Designing a minibinder against an Acidithiobacillus diguanylate cyclase/phosphodiesterase

The binder covers a surface where a helix rich in polar and small side chains runs into a largely nonpolar, proline-containing loop, with a histidine on a neighboring helix. The target is an Acidithiobacillus diguanylate cyclase/phosphodiesterase, possibly just one domain of it. All structures and binding effects here are computed, and no binder has been made or tested.

Target: MIVIHNQRVKSFIGALHSSAPFPALVTEPDAENSCHLGLWLLGEGKLQYGGNAALYRQLQERHARLHALAREAKALYDAGDKKGALQKGMDLERENEKLMALLKQ

Starting binder, 85 residues: SKLRRVEKEKNQIVEWARREGGKNPKQVMYGAIDLIYFAMEIVPQAARELERRLKPRLETLDYSDPDAVEAFLNAIVEIVERKLN

Folding the sequences together gives this model.
């Protein structure tokens, strides 16, 4: 799960730099519920973390924020503001680091 | 349809790989990884075969060769189609 998620983050950042196609299940309206990490959190991740309500809520919130940052970056990219998009990409990477730290607890 | 979604993503990656992939084979690699995991996510019954037969080939695929890339990505679609029938 973590390897797949991090590869998708790398692919998204790469697309901001290179104009490559963006990965699916990142910026769509319901992406956080259908992406690999989202599906894992609703299933196996809920069994693993659901007994700690505060931690599980933090995982869900940071994951949702990750998708929100991706949507903001893509919106800036689509508007022609590549510098702003790349800056949001850096924010996304920092948020992903926080999410990874929570998952390792 | 799920098949049409996978085909659409494949076509976008192939088009970009043929246009720009020689300059950026690493991003073509990310595209191939993106497609195989997307297919596994939306067609779970295909996941075992995709993981066993195609995922290992990600490490040896020549991402600078658009014909090799297209053939690999088409193999993903073929497995998905067969598992959806």
């Amino acid at each position: 799960m973590i390897v797949i998620h991090n590869q998708r983050v790398k692919s998204f950042i790469g697309a901001l730099h290179s104009s490559a196609p963006f990965p699916a299940l990142v910026t769509e309206p319901d992406a956080e519920n259908s992406c690999h990490l989202g599906l894992w959190l609703l299933g196996e991740g809920k069994l693993q973390y659901g007994g700690n309500a505060a931690l599980y809520r933090q995982l869900q919130e940071r994951h949702a924020r990750l998708h929100a940052l991706a949507r903001e970056a893509k919106a800036l990219y689509d508007a022609g503001d590549k510098k702003g998009a790349l800056q949001k990409g850096m924010d996304l990477e920092r948020e992903n680091e926080k999410l990874m730290a929570l998952l390792k607890q | 349809s799920k098949l049409r979604r996978v085909e659409k993503e494949k076509n976008q990656i192939v088009e970009w790989a043929r246009r720009e992939g020689g300059k950026n084979p690493k991003q073509v690699m990310y595209g191939a990884i993106d497609l195989i995991y997307f297919a596994m996510e939306i067609v779970p019954q295909a996941a075992r075969e995709l993981e066993r037969r195609l995922k290992p080939r990600l490490e040896t695929l020549d991402y600078s060769d658009p014909d090799a890339v297209e053939a690999f990505l088409n193999a993903i679609v073929e497995i998905v189609e067969r598992k959806l029938n």

Mutations always refer to the binder. Each variant is compared with the parent, the best design so far, which stays in place unless a variant improves on it.

What does E41W do in helix 2?

Prediction: The modelled interface deteriorates sharply. E41 forms a salt bridge with target R8, hydrogen-bonds to the backbone of target H36, and rests against target L25 and H36. Tryptophan cannot make that salt bridge, and the variant has no reliable binding position.

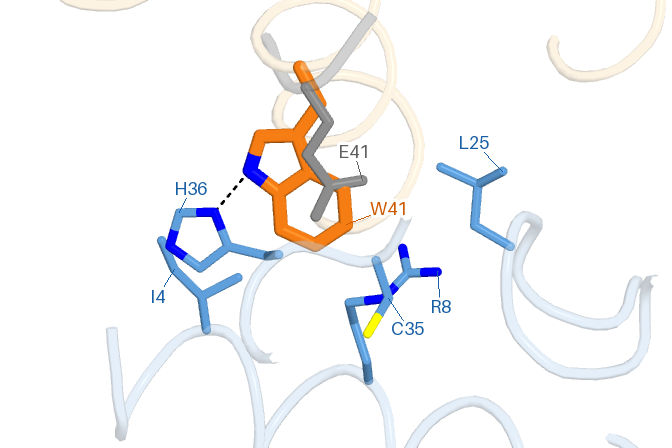
E41W near target R8, L25 and H36, with the old side chain gray, the new one orange and target residues blue. Only one of the repeated predictions is pictured each time, with dashes for its possible hydrogen bonds; the text goes by what most predictions agree on, which may be fewer bonds.

How does Q12E fare in helix 1?

Prediction: Expected affinity is essentially unchanged. The similarly shaped glutamine and glutamate both lie against target P21, and binder Y30 gains contact with target Q7.

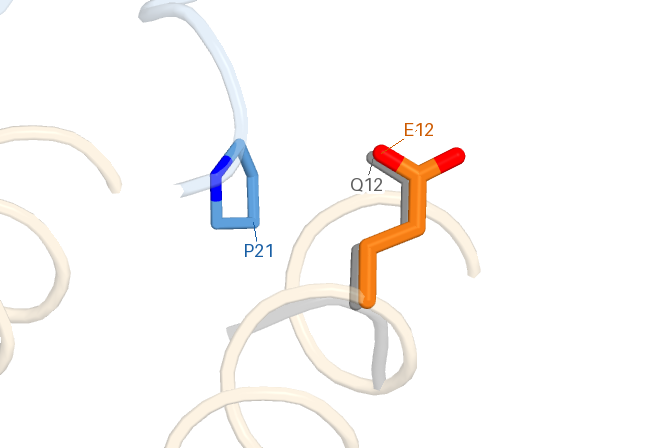
Q12E beside target P21.

What follows from W16Q, N24S, I33H and F38V together?

Prediction: They are computed to be highly unfavorable, leaving the binding position uncertain. In the parent, W16 covers target S19, A20 and P21, N24 grazes target S18, I33 meets target Q7, and F38 covers target A24 and L25. Losing two aromatic surfaces is a plausible cause, though neither loss is isolated.

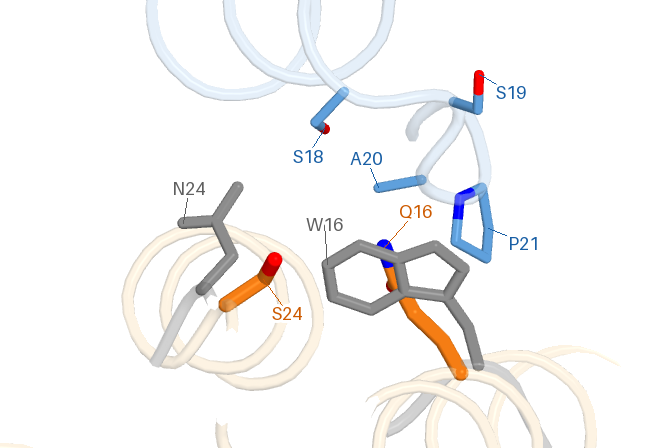
W16Q and N24S near target S18 to P21, with the variant laid onto the parent's pose.

What about R5G in helix 1?

Prediction: It is expected to reduce affinity greatly, and no dependable arrangement emerges. R5 only brushes target L25, so contacts do not explain this. Glycine's flexibility may weaken the helix.

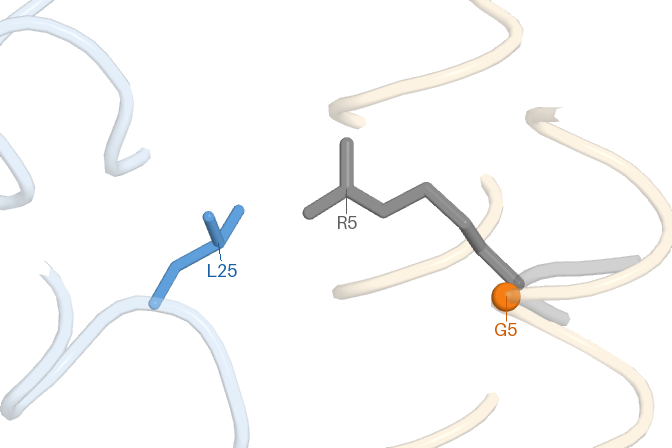
R5G near target L25.

How does N24H affect the loop between helices 1 and 2?

Prediction: The modelled interface improves. Asparagine scarcely reaches target S18, whereas histidine sits against it, and binder W16 gains a hydrogen bond to that serine's backbone. The larger ring probably fills out this edge of the interface. N24H joins the parent.

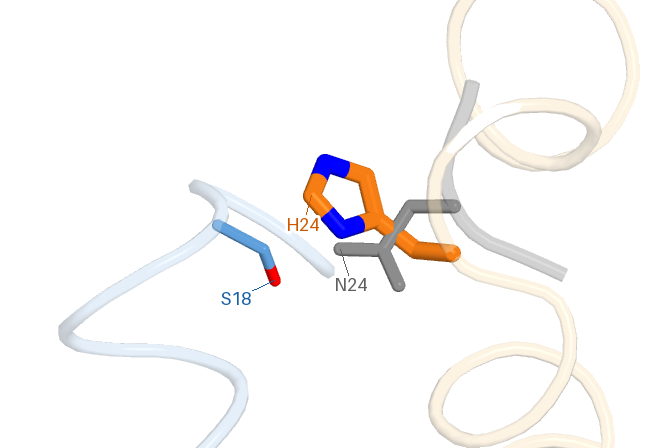
N24H beside target S18.

What happens with Q27M, F38Y, E41K and I42S?

Prediction: The set is predicted to destabilize the complex severely, with no clear placement. Methionine gives up Q27's hydrogen bond to the backbone of target S11, and lysine brings positive charge toward target R8. Either could hurt, as could adding polarity at 38 and 42, near target L25.

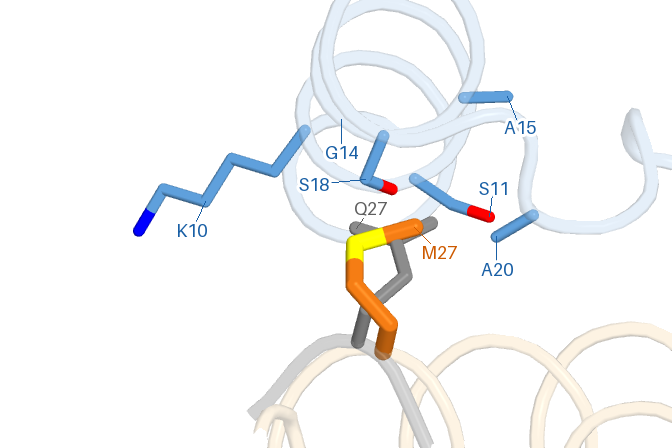
Q27M near target S11, G14 and A20.

And with R5L, Q12Y, I33V and E41P?

Prediction: Expected affinity falls steeply, and the binding position is unresolved. Positions 5 and 33 make only slight contact in the parent, while Q12 meets target P21. Proline removes E41's salt bridge and may distort helix 2, making it a likely but unproven cause.

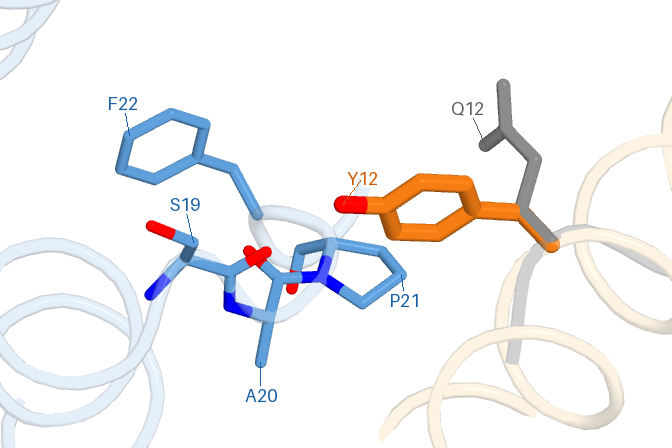
Q12Y near target S19 to F22, with the variant laid onto the parent's pose.

What do Q12E, G21R, Q27E and I79F do together?

Prediction: The modelled interface deteriorates greatly, leaving no trustworthy pose. Unlike Q27, a charged glutamate cannot donate a hydrogen bond to the backbone of target S11. Binder G21 and I79 have no steady target contact, so any effect there may come through the fold.

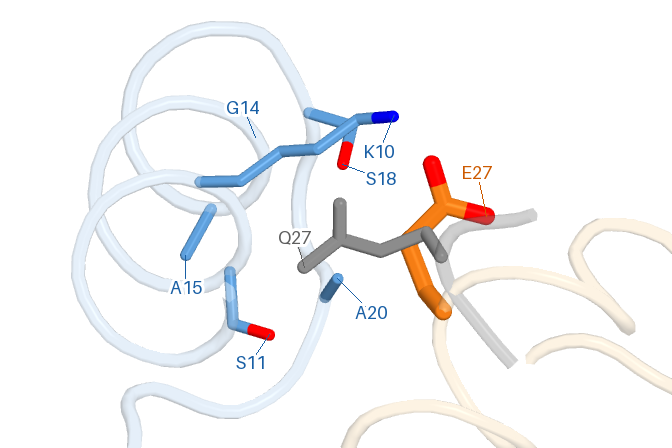
Q27E near target S11, G14 and A20.

How does Q12E alone fare with H24 present?

Prediction: It is computed to be unfavorable. Contact with target P21 persists, but binder W16 loses its hydrogen bond to target S18. The cost may arise from that indirect change.

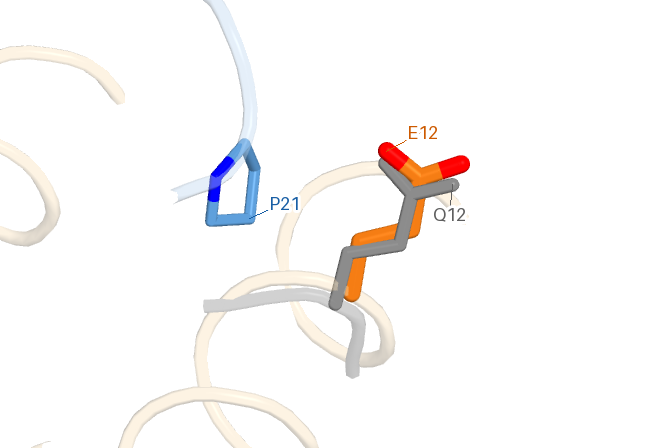
Q12E beside target P21 in the H24 parent.

What comes of E9Y, F38L, E41W and Q45E?

Prediction: Together they are predicted to stabilize the complex. E9 only skims target F22 and A24, whereas Y9 lies against target P21 and F22 and hydrogen-bonds to the F22 backbone. L38 retains just a slight touch on target A24. W41 keeps contact with target L25 but loses the glutamate's links to target R8 and H36. Position 45 makes no steady contact either way.

Since E41W alone was highly unfavorable in the starting design, context evidently matters. Y9 may supply a new anchor, or the smaller L38 may make room for tryptophan, but no mutation can be credited separately. All four enter the parent.

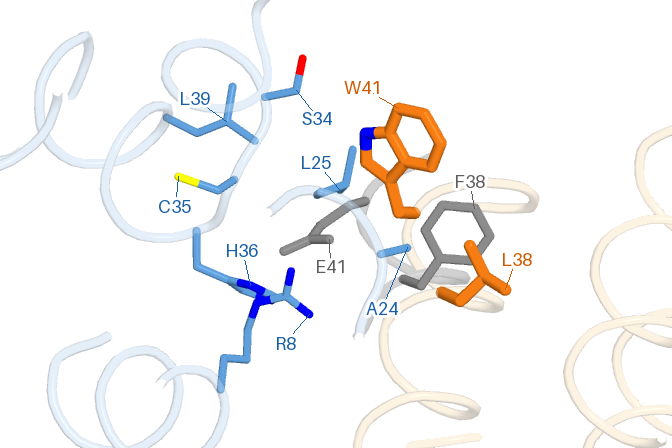
E41W and F38L near target R8, A24, L25 and H36.

What does I13Y do in helix 1?

Prediction: Affinity is expected to drop. Tyrosine makes fuller contact with target P21 than isoleucine does, but binder Y9 shifts to target A24, losing its contact and hydrogen bond with target F22. The two tyrosines may compete for space.

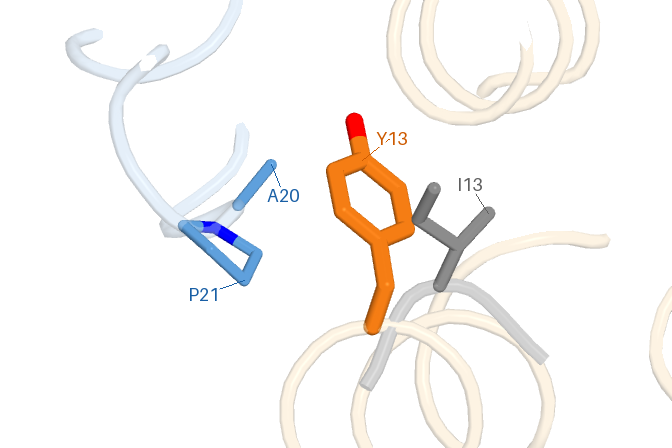
I13Y beside target A20 and P21.

How does Q12E fare with Y9 present?

Prediction: It is computed to be roughly neutral. Position 12 still meets target P21, while binder Y9 keeps its hydrogen bond but no longer nestles against target F22. Glutamate offers no predicted advantage in any of these three parents.

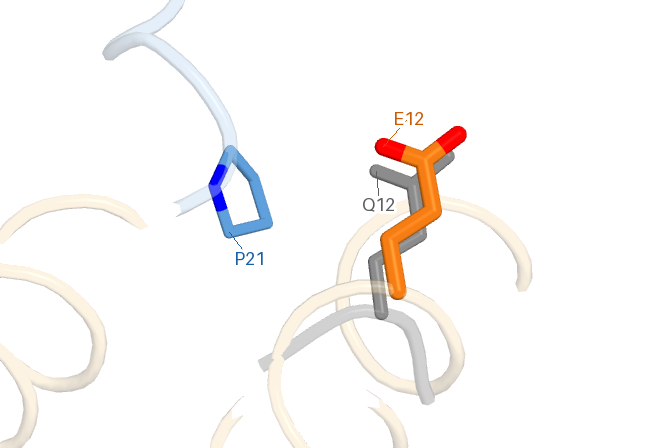
Q12E beside target P21 in the Y9 parent.

What about Q12R, I13V, Q27L and I33Q?

Prediction: The combination is computed to be strongly unfavorable. V13 moves closer to target P21 and Q33 adds a hydrogen bond to target Q7, but R12 largely loses P21. L27 keeps target G14 while losing target A20 and the bond to target S11. The losses appear to outweigh the gains.

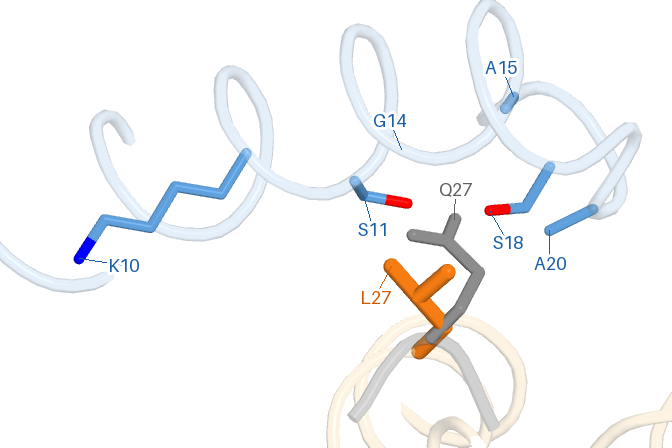
Q27L near target S11, G14 and A20.

What is the effect of Y9K, W16Y, H24N and W41E?

Prediction: They are expected to reduce affinity drastically, and the binder finds no convincing position. The set replaces Y9 and W16, which both hydrogen-bond to the target backbone, along with the rings against target S18 and L25. Returning to the original residues at 24 and 41 does not compensate.

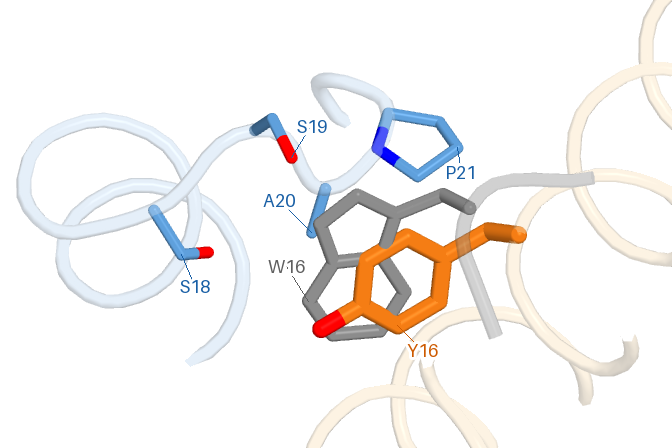
W16Y near target S18 to P21.

How do Q12L, W16I, I33H and Y37F fare?

Prediction: The complex is predicted to be much less stable, its geometry uncertain. Isoleucine lacks W16's broad ring and the NH available to bond with target S18. Phenylalanine removes the hydroxyl from Y37, which lies against target I4 and H36. W16I is a reasonable suspect, though it is not isolated.

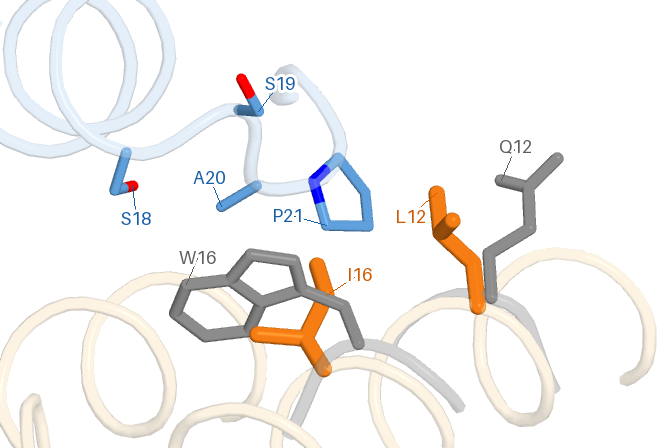
W16I and Q12L near target S18 to P21, with the variant laid onto the parent's pose.

What results from R5K, Y9I, I13L and I33H?

Prediction: The modelled interface deteriorates. I9 merely grazes target A24, giving up tyrosine's hold on target P21 and F22, which may explain the decline. K5 has no steady contact and L13 remains marginal. Binder Q12 loses target P21 and Y37 loses target H36, despite closer contact of H33 with target Q7 and L38 with target A24.

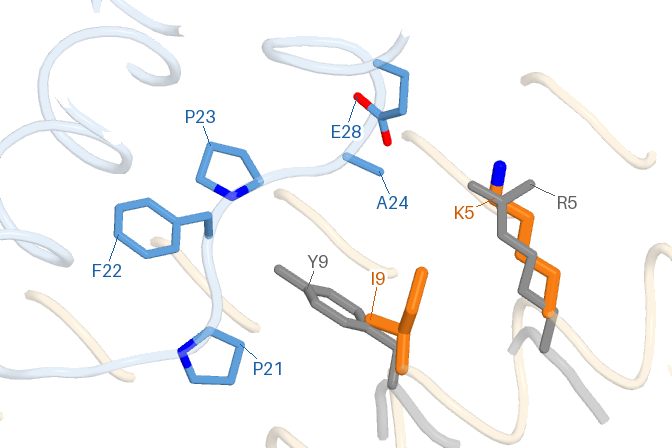
Y9I and R5K near target P21 to A24 and E28.

What does Q27W do in helix 2?

Prediction: It is predicted to destabilize the complex greatly. Tryptophan touches target G14 but loses target A20 and the backbone bond to target S11. Binder D34 also loses its bond to S11, Y9 its bond to target F22, and Y37 its contact with target H36. New contacts from Y9, W16 and W41 to target P23, S19 and H36, respectively, suggest that the bulky ring shifts the whole binder.

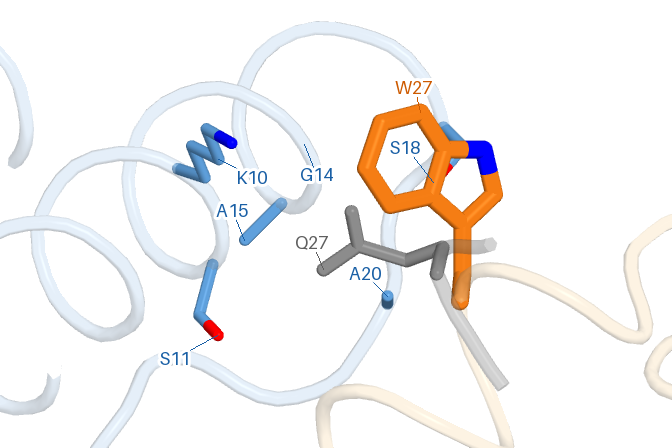
Q27W near target S11, G14 and A20.

The best design carries E9Y, N24H, F38L, E41W and Q45E. Its interface is confidently modelled and computed to be far more favorable than the starting one.

Final binder: SKLRRVEKYKNQIVEWARREGGKHPKQVMYGAIDLIYLAMWIVPEAARELERRLKPRLETLDYSDPDAVEAFLNAIVEIVERKLN

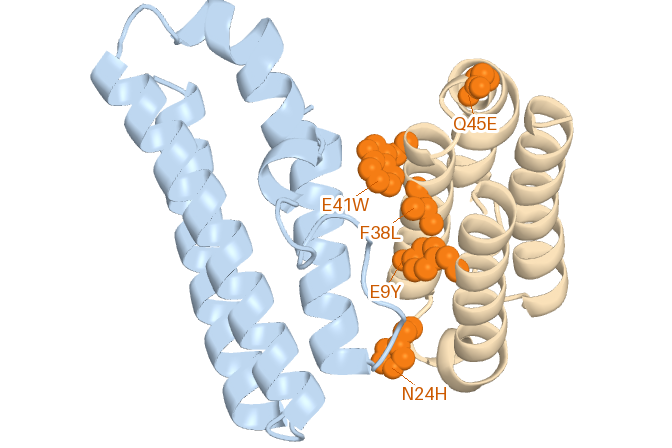
The final complex, target pale blue and binder pale orange, with side chains that differ from the start as orange spheres.

Against the target loop, the predictions favor rings that combine broad contact with hydrogen bonding to the backbone: Y9 at target P21 and F22, and W16 along target S18 to P21. Binder Q12 also meets target P21, and H24 is preferred over asparagine beside target S18.

Along the target helix, they favor glutamine at 27, which can donate a hydrogen bond to the backbone of target S11. Binder D34 also bonds to S11, Y30 covers target K10 and S11, and Y37 covers target I4 and H36, though these three are not tested individually. W41 against target L25 is favored only as introduced with Y9, L38 and E45, in a parent carrying H24.

The predictions argue against glycine at 5, tyrosine at 13 beside Y9, and tryptophan at 27. Every variant replacing W16 or Q27 fares much worse, although most carry other mutations too. A new contact is of little predicted value when it displaces the hydrogen bonds already holding the binder in place.